# Mutating a nanobody against a phage XkdN-like protein

The target is a phage XkdN-like protein from Clostridium, and the sequence used here may be a single domain of it.

Target sequence: MNKMSLEDFIKKGLEKSEGIRKEADIEIEGYGPITFIRPTEDNILEYLDAQANAIKMNKNEEIIGTDYKLLANASKEFIYFSCPFLQNPELHKAWGIKDPLDAPVKAFGVENLAGIAKKIKEAFGDGKKTKEKLKN

The binder is a nanobody (VHH), with three recognition loops, CDR1 to CDR3, on a supporting framework.

Starting sequence: EVQLVESGGGLVQAGGSLRLSCAASGFTSSIPQVTWYRQAPGKEREWVAAINFQDVLFYADSVKGRFTISRDNSKNTVYLQMNSLKPEDTAVYYCNVQTYSRRSKSKWYWGQGTQVTVSS

Predicted starting complex, target first:
């Protein structure tokens, strides 16, 4: 049985979709574990596109730098939309936040956003499974 | 243009229930986070409940267990079911939508409000 049948492919695809991890507790320095939810496919694609566009190359295809502003802005959006704590209006009130996209910067610092975005991507990488029961 | 219209307010006795609706129009994409606020006479506007674009729910402590926020994307409408109402819930209730963009500042959209009055 060396080839995948259509029936088995359909069945495996459904099992993968049902078993995909929907949330994860990620250890964040200074805070401990924080609950994140799986980024949407659009959020993932926008983040990957921003990572690619942040690479600066000369005409010889040599890397000459990184657009850190573009990467930081994409990271804060990626983190914000994956983190219910940062979306909570009570947090915005308590921290005096006027623009909700400032919440990731205030929580973690601009210099740490790319590292946290990487942890989120790794926690929801291919093959990661949903816990048996979602946390309430 | 984005427009938000609240409805469903009224006069109700303590212990009663009301369902508020926030009908949204003018969005070109899925509804972002919707937050219900309320403002009682002489008090500052305060948040009550919110639902984000992934249906994560948030409740202020004063309404937990009594209020339920929900969304019907087919109607672009967000609901606030208010049960076990108390006189202190008396306020004008507003729905609010924030749009998000890495390229521009977030924008705030407010409805006109709907009055909820809870008699003792």
């Amino acid at each position: 049985m060396n080839k995948m049948s259509l029936e088995d492919f359909i069945k495996k695809g459904l099992e993968k979709s049902e078993g995909i991890r929907k949330e994860a507790d990620i250890e964040i320095e200074g805070y401990g574990p924080i609950t994140f939810i799986r980024p949407t496919e659009d959020n993932i694609l926008e983040y990957l596109d921003a990572q690619a566009n942040a690479i600066k190359m000369n005409k010889n295809e040599e890397i000459i730098g990184t657009d850190y502003k573009l990467l930081a802005n994409a990271s804060k959006e990626f983190i914000y939309f994956s983190c219910p704590f940062l979306q909570n209006p009570e947090l915005h009130k308590a921290w005096g936040i006027k623009d909700p996209l400032d919440a990731p910067v205030k929580a973690f610092g601009v210099e740490n956003l790319a590292g946290i975005a990487k942890k989120i991507k790794e926690a929801f990488g291919d093959g990661k499974k949903t816990k048996e029961k979602l946390k309430n | 243009e984005v427009q938000l219209v609240e409805s469903g307010g009224g006069l109700v006795q303590a212990g009663g229930s009301l369902r508020l609706s926030c009908a949204a129009s003018g969005f070109t994409s899925s509804i972002p986070q919707v937050t219900w606020y309320r403002q009682a006479p002489g008090k500052e506007r305060e948040w009550v409940a919110a639902i984000n674009f992934q249906d994560v729910l948030f409740y202020a402590d004063s309404v937990k267990g009594r209020f339920t926020i929900s969304r019907d994307n087919s109607k672009n409408t967000v609901y606030l079911q208010m049960n076990s109402l108390k006189p202190e819930d008396t306020a004008v209730y507003y729905c609010n939508v924030q749009t998000y963009s890495r390229r521009s500042k977030s924008k705030w959209y407010w409805g006109q409000g709907t009055q909820v009055t809870v008699s003792s």

The target's site is mostly helical. It offers nonpolar surface at Ile37, Tyr80, Phe81, Pro84, Pro89, Pro100 and Leu101, among polar residues such as Glu77, Gln87 and Asp99. Numbering runs sequentially along each chain and follows no antibody scheme. Every structure and binding outcome here is computed, and none is measured.

## 1. Binder positions 56 and 101

The starting design serves as the current lead. This candidate has methionine in place of Val56, which rests against the target's Pro84, and asparagine in place of Ser101, which grazes target Glu77 and Leu101. Predicted affinity is reduced.

Met56 still meets Pro84, Asn101 only brushes Leu101, and binder Arg102 gains a salt bridge to Glu77. However, binder Gln33 and Gln54 lose their hydrogen bonds to the target backbone, and Gln54 leaves target Ile37. Those indirect losses may outweigh the gain.

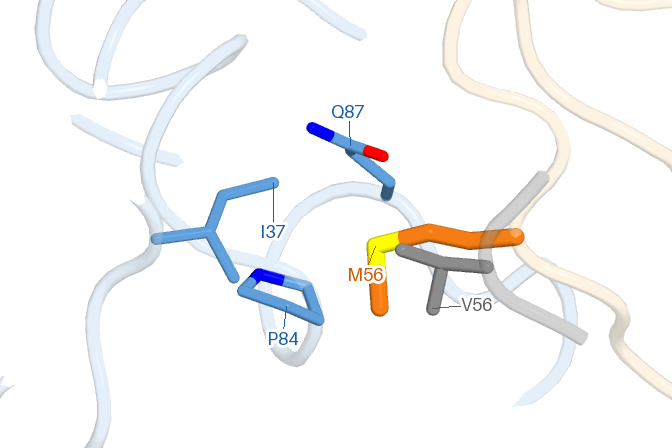
Methionine in place of Val56 near target Ile37, Pro84 and Gln87, with the old side chain gray, the new one orange and target residues blue. Each close-up shows one of several predicted models, with close polar atoms joined by dashes; the text follows the consensus of the predictions, so the two can differ.

## 2. Binder positions 50, 58 and 101

Here we have serine in place of Ala50, leucine in place of Phe58 and valine in place of the peripheral Ser101. Ala50 touches target Pro89, while Phe58, also in CDR2, lies across target Pro84, Gln87, Asn88 and Pro89. The prediction places this candidate far below the current lead.

No reliable bound arrangement emerges, so there are no new contacts to inspect. Disturbed packing around Pro89 is plausible, but the mutations cannot be separated.

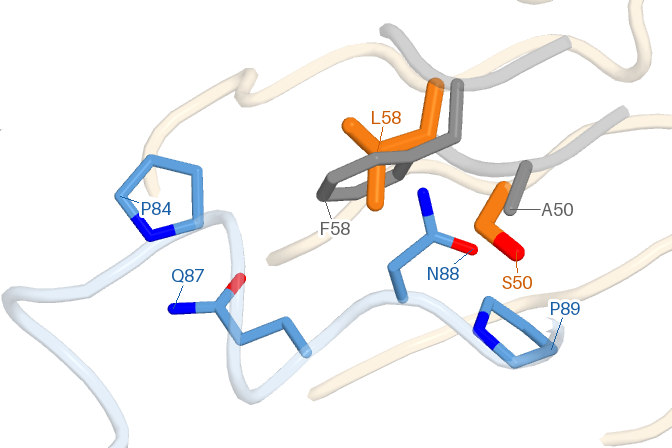
Leucine in place of Phe58 and serine in place of Ala50, with target Pro84, Gln87, Asn88 and Pro89.

## 3. Binder position 58

The only mutation is glutamine in place of Phe58, the ring spanning target Pro84 to Pro89. The binder's modelled hold loosens sharply.

Its placement on the target becomes uncertain, and this time one mutation is responsible. Aromatic faces pack well against proline rings, and a flexible, polar amide is probably a poor substitute.

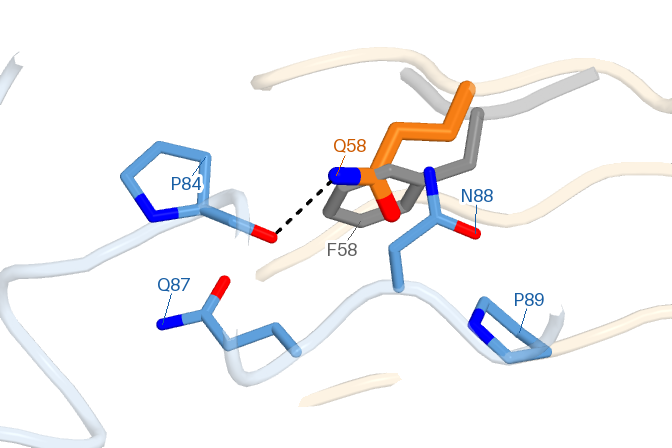
Glutamine in place of Phe58, with target Pro84, Gln87, Asn88 and Pro89.

## 4. Binder positions 54 and 100

This candidate has glycine in place of Gln54 and serine in place of Tyr100. Gln54 leans on target Ile37 and hydrogen-bonds to the backbone of target Arg38, while Tyr100, in CDR3, covers target Phe81 and Leu101. In a word, the prediction is worse.

Gly54 loses the hydrogen bond, and Ser100 keeps only Phe81. The binder shifts, gaining polar contacts to target Tyr80 and Asp49 but losing one to Asp99. Both replacements are much smaller, so lost packing is a likely cost.

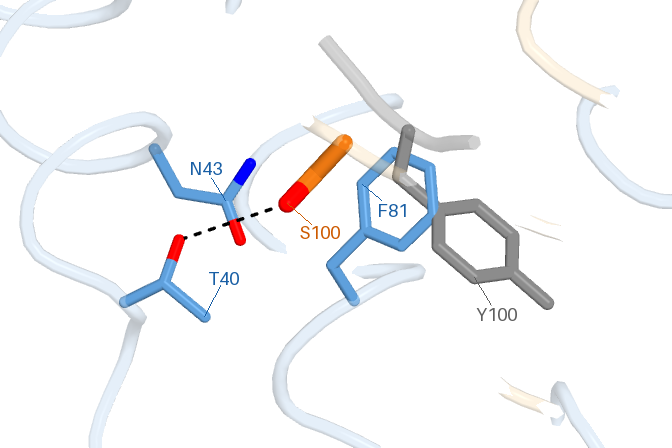
Serine in place of Tyr100 near target Thr40, Asn43 and Phe81, with the old binder laid onto the new pose.

## 5. Binder positions 58 and 102

Next come aspartate in place of Phe58, on the target's Pro84 to Pro89 patch, and serine in place of Arg102. The arginine lies against target Glu77 and hydrogen-bonds to it through its own backbone. The complex is predicted to form far less readily.

The binder finds no convincing position. A short, charged group probably suits the prolines poorly, and candidate 3 suggests that losing the ring could be enough, whatever Ser102 does.

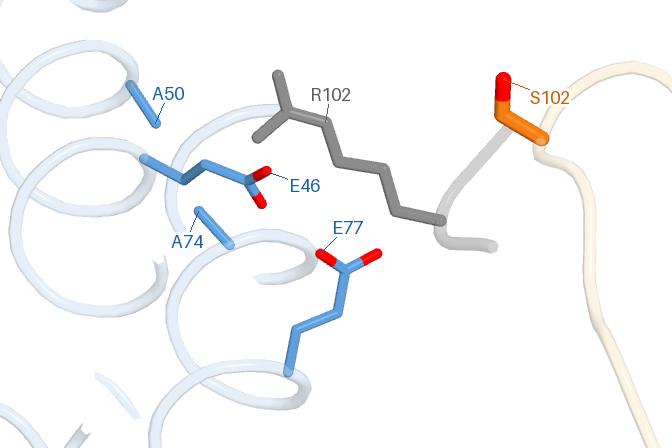
Serine in place of Arg102, laid onto the earlier design's pose, with target Glu46, Ala50, Ala74 and Glu77.

## 6. Binder positions 53 and 54

CDR2 receives isoleucine in place of Phe53, which contacts target Phe81, and threonine in place of Gln54, the partner of target Ile37 and Arg38. In the model, the target is engaged less well than by the current lead.

Ile53 merely skims target Thr40, and binder Pro32 now meets Phe81. Thr54 keeps Ile37 but loses the backbone hydrogen bond, probably for lack of reach. That bond also disappears in candidates 1 and 4, making it a reasonable suspect.

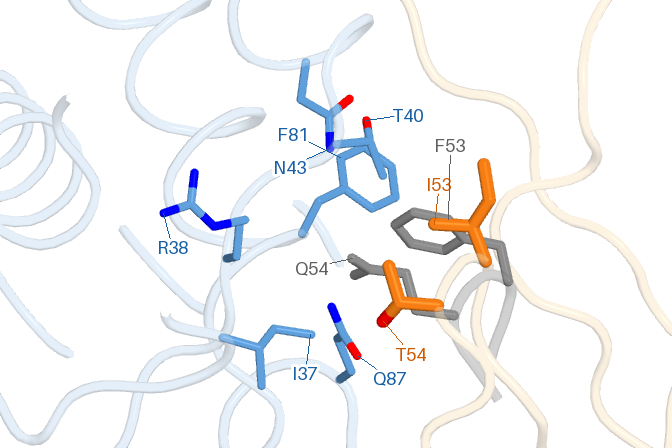
Threonine in place of Gln54 and isoleucine in place of Phe53, with target residues including Ile37, Arg38, Thr40 and Phe81.

## 7. Binder positions 58 and 102

This candidate puts glutamate in place of both Phe58, on the target's proline patch, and Arg102, beside target Glu77. Predicted affinity is greatly reduced.

The modelled complex is too uncertain to read. Glutamate reaches further than aspartate but still offers no aromatic face at 58. At 102 it might also repel Glu77, though that effect is not isolated.

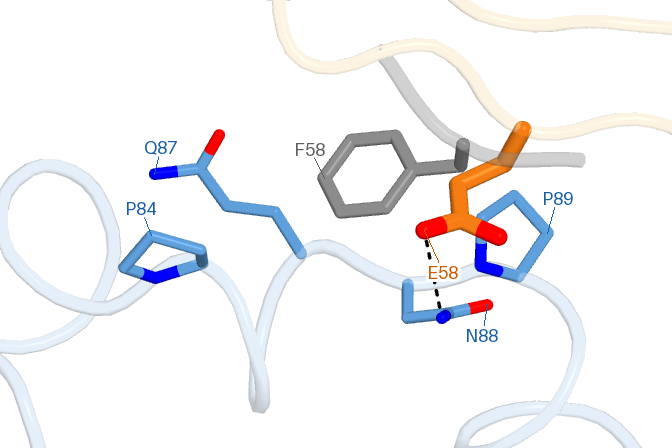
Glutamate in place of Phe58, with target Pro84, Gln87, Asn88 and Pro89.

## 8. Binder position 106

The mutation is asparagine in place of Ser106, a CDR3 residue that hydrogen-bonds to target Asp99. The computed result is about level with the current lead, which stays.

Asn106 also bonds to Asp99. A hydroxyl and an amide can each donate to a carboxylate, which likely explains the even exchange.

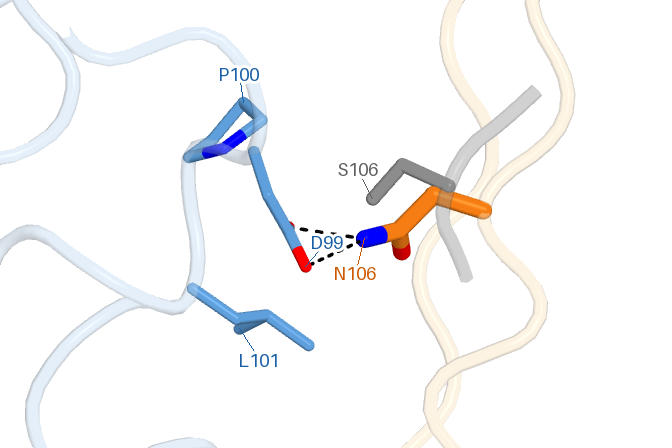
Asparagine in place of Ser106, with target Asp99, Pro100 and Leu101.

## 9. Binder position 50

Now we have isoleucine in place of Ala50, whose methyl group sits against target Pro89. The predicted hold loosens drastically.

No dependable binding geometry remains. Binder Trp47 and Phe58 also press on this proline, so there may be no room for a large, branched side chain, even a nonpolar one.

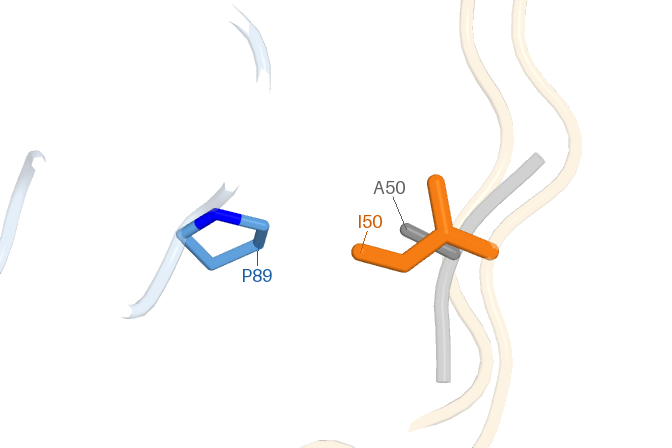
Isoleucine in place of Ala50, with target Pro89.

## 10. Binder positions 33, 100 and 102

This candidate has serine in place of Gln33, glutamate in place of Tyr100 and proline in place of Arg102. Gln33, in CDR1, bonds to the backbone of target Gln87, Tyr100 covers target Phe81 and Leu101, and Arg102 meets target Glu77. The predicted verdict, briefly, is much worse.

The binder cannot be placed with confidence, and any of the mutations could contribute. Serine is short, glutamate brings charge to a nonpolar surface, and proline has no backbone NH to donate to Glu77.

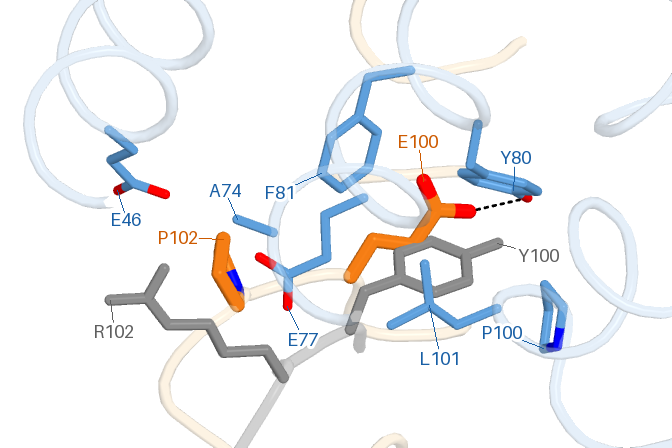
Glutamate in place of Tyr100 and proline in place of Arg102, with target residues including Glu77, Tyr80, Phe81 and Leu101.

## 11. Binder position 108

CDR3 receives glutamate in place of Trp108, which makes only glancing contact with target Lys98. The complex is expected to form more readily, and this candidate becomes the current lead.

Glu108 has no stable partner on the target, so a bridge to Lys98 cannot be claimed. Binder Arg102 gains a salt bridge to target Glu77, but it does so in candidate 1 too. The contacts do not fully explain the improvement.

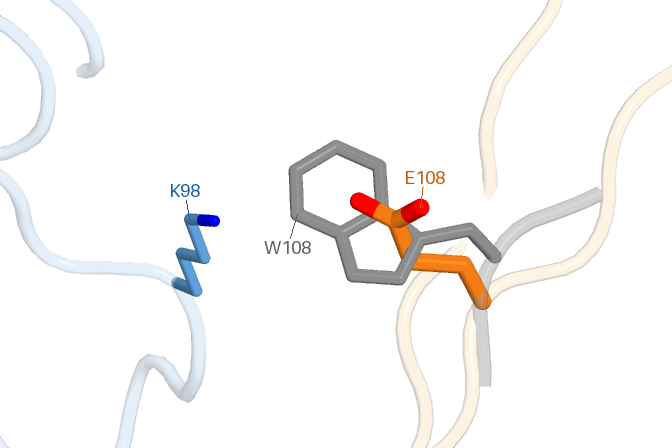
Glutamate in place of Trp108, with target Lys98.

## 12. Binder positions 58 and 100

Here we have tyrosine in place of Phe58, on the target's proline patch, and methionine in place of Tyr100, on target Phe81 and Leu101. The target is predicted to be engaged better than by the current lead, and both mutations are carried forward.

Tyr58 keeps the ring's packing and adds a hydrogen bond to the backbone of target Pro84. The flexible Met100 reaches target Tyr80 and Pro100 as well as Phe81 and Leu101. Nearby, binder Asn52 settles against target Gln87, while binder Val56 eases off Pro84. Either mutation could supply the gain.

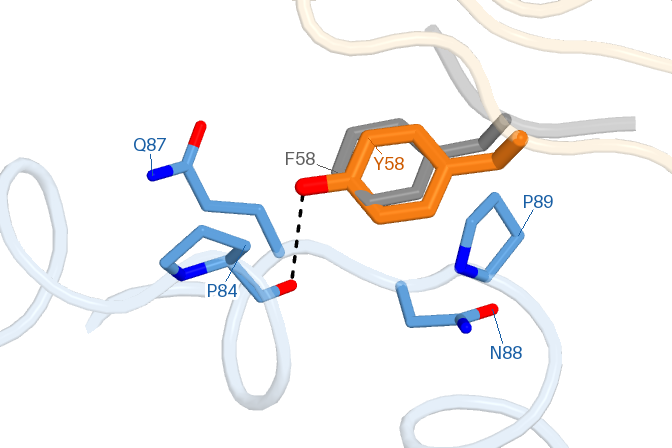
Tyrosine in place of Phe58, with target Pro84, Gln87, Asn88 and Pro89.

## 13. Binder positions 56 and 103

This candidate has isoleucine in place of Val56, now just brushing target Ile37 and Pro84, and glycine in place of Arg103, which has no lasting target contact. Predicted affinity is essentially unchanged, and neither mutation is kept.

Ile56 fits against both Ile37 and Pro84, but binder Asn52 loses its packing with target Gln87. The changes may cancel.

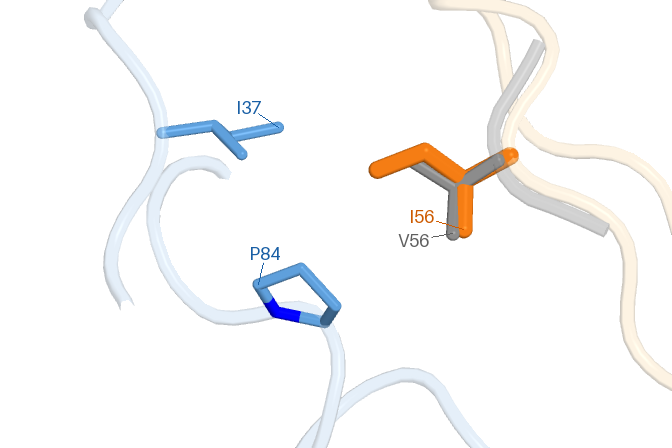
Isoleucine in place of Val56, with target Ile37 and Pro84.

## 14. Binder positions 100 and 103

Tyrosine returns in place of Met100, which nestles among target Tyr80, Phe81, Pro100 and Leu101, along with glycine in place of the unengaged Arg103. The prediction puts this roughly level with the current lead, which stays.

Tyr100 gives up Pro100 but hydrogen-bonds to Tyr80, and the Gly103 backbone bonds to target Glu77. Binder Arg102 loses its Glu77 salt bridge, and binder Gln98 its bond to the target's Lys98 backbone. Either large residue seems to serve at 100, hinting that Tyr58 matters more in candidate 12, although Gly103 clouds the comparison.

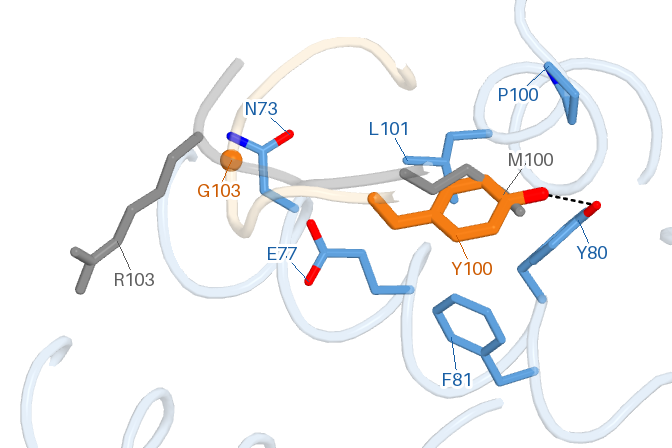
Tyrosine in place of Met100 and glycine in place of Arg103, with target residues including Glu77, Tyr80, Phe81 and Leu101.

## 15. Binder positions 52, 53 and 106

The mutations are serine in place of Asn52, isoleucine in place of Phe53 and threonine in place of Ser106. In the current lead, Asn52 bonds to target Gln87, Phe53 contacts target Thr40 and Phe81, and Ser106 only grazes target Asp99 and Pro100. The modelled hold tightens, and all three join the current lead.

Ser52 retains slight contact with Gln87, Ile53 rests on Phe81, and Thr106 hydrogen-bonds to Asp99. That bond may help, but other contacts are lost and no mutation can be credited alone. Ile53 also appears in candidate 6, so the surrounding sequence probably matters.

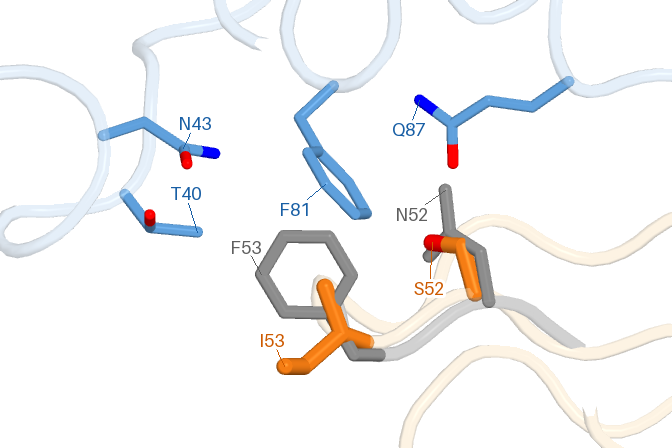
Isoleucine in place of Phe53 and serine in place of Asn52, with target Thr40, Asn43, Phe81 and Gln87.

## 16. Binder position 101

This candidate has arginine in place of Ser101, which lightly touches target Leu101. In a word, the prediction is neutral, so serine stays.

Arg101 only skims target Glu77, forming no salt bridge, while binder Thr106 gains packing against Leu101. Position 101 probably sits too near the interface's edge for the charge to count.

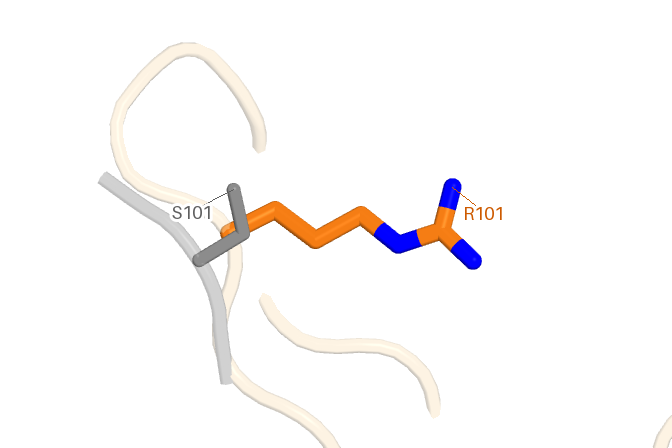
Arginine in place of Ser101, with no target residue close enough to be drawn.

## 17. Binder positions 53 and 102

Here we have arginine in place of Ile53, which rests on target Phe81, and leucine in place of Arg102, which now forms a salt bridge with target Glu46 and touches target Ala74. The complex is predicted to form about as readily, and the current lead stays.

Arg53 still contacts Phe81, while Leu102 lies against target Leu70, Asn73 and Ala74. Nonpolar packing may compensate for the lost salt bridge.

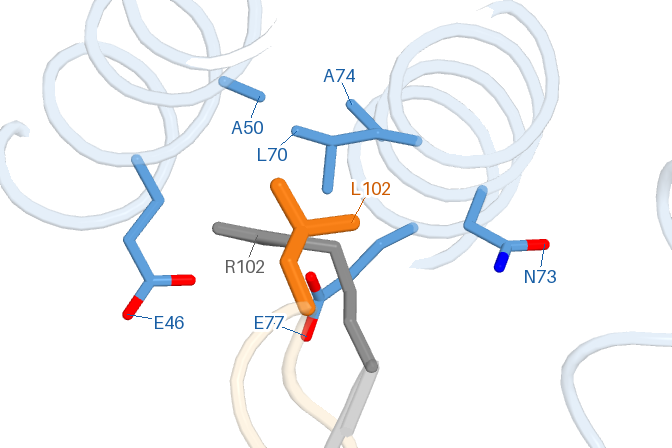
Leucine in place of Arg102, with target residues including Glu46, Leu70, Asn73 and Ala74.

## The resulting design and what the target wants

The best design is candidate 15, predicted to bind far better than the start. Its mutations give it Ser52, Ile53, Tyr58, Met100, Thr106 and Glu108.

Final sequence: EVQLVESGGGLVQAGGSLRLSCAASGFTSSIPQVTWYRQAPGKEREWVAAISIQDVLYYADSVKGRFTISRDNSKNTVYLQMNSLKPEDTAVYYCNVQTMSRRSKTKEYWGQGTQVTVSS

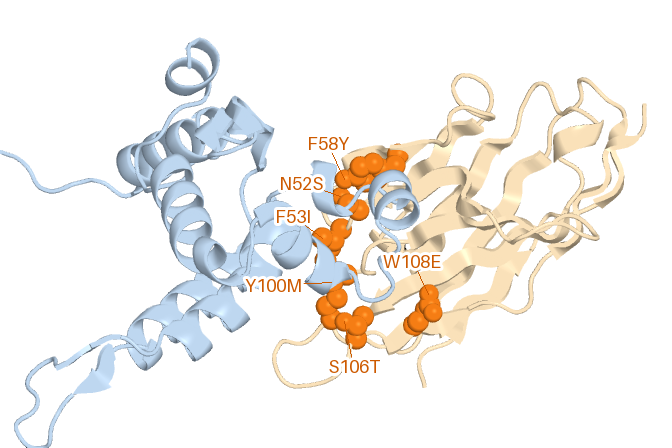
The whole final complex, with the target pale blue, the binder pale orange and side chains that differ from the start as orange spheres.

The predictions most clearly favor a close fit around the target's Pro84 to Pro89 patch. That means an aromatic ring at binder position 58, where tyrosine adds a hydrogen bond, and a small alanine at 50, sharing Pro89 with framework Trp47. They also favor a large, uncharged residue at binder position 100, such as methionine or tyrosine, over target Phe81 and Leu101.

Around this core, the favored design keeps binder Gln33, Gln54 and Gln98 bonded to the target backbone, with a donor at 106 facing target Asp99. Binder positions 53 and 102 appear to accept either arginine or a nonpolar residue, and glutamate is preferred to tryptophan at 108 for reasons that remain unclear.

The predictions argue most firmly against removing the ring at 58 or adding branched bulk at 50. On evidence from combined mutations only, they also disfavor shortening Gln54 or putting a small or acidic residue at 100.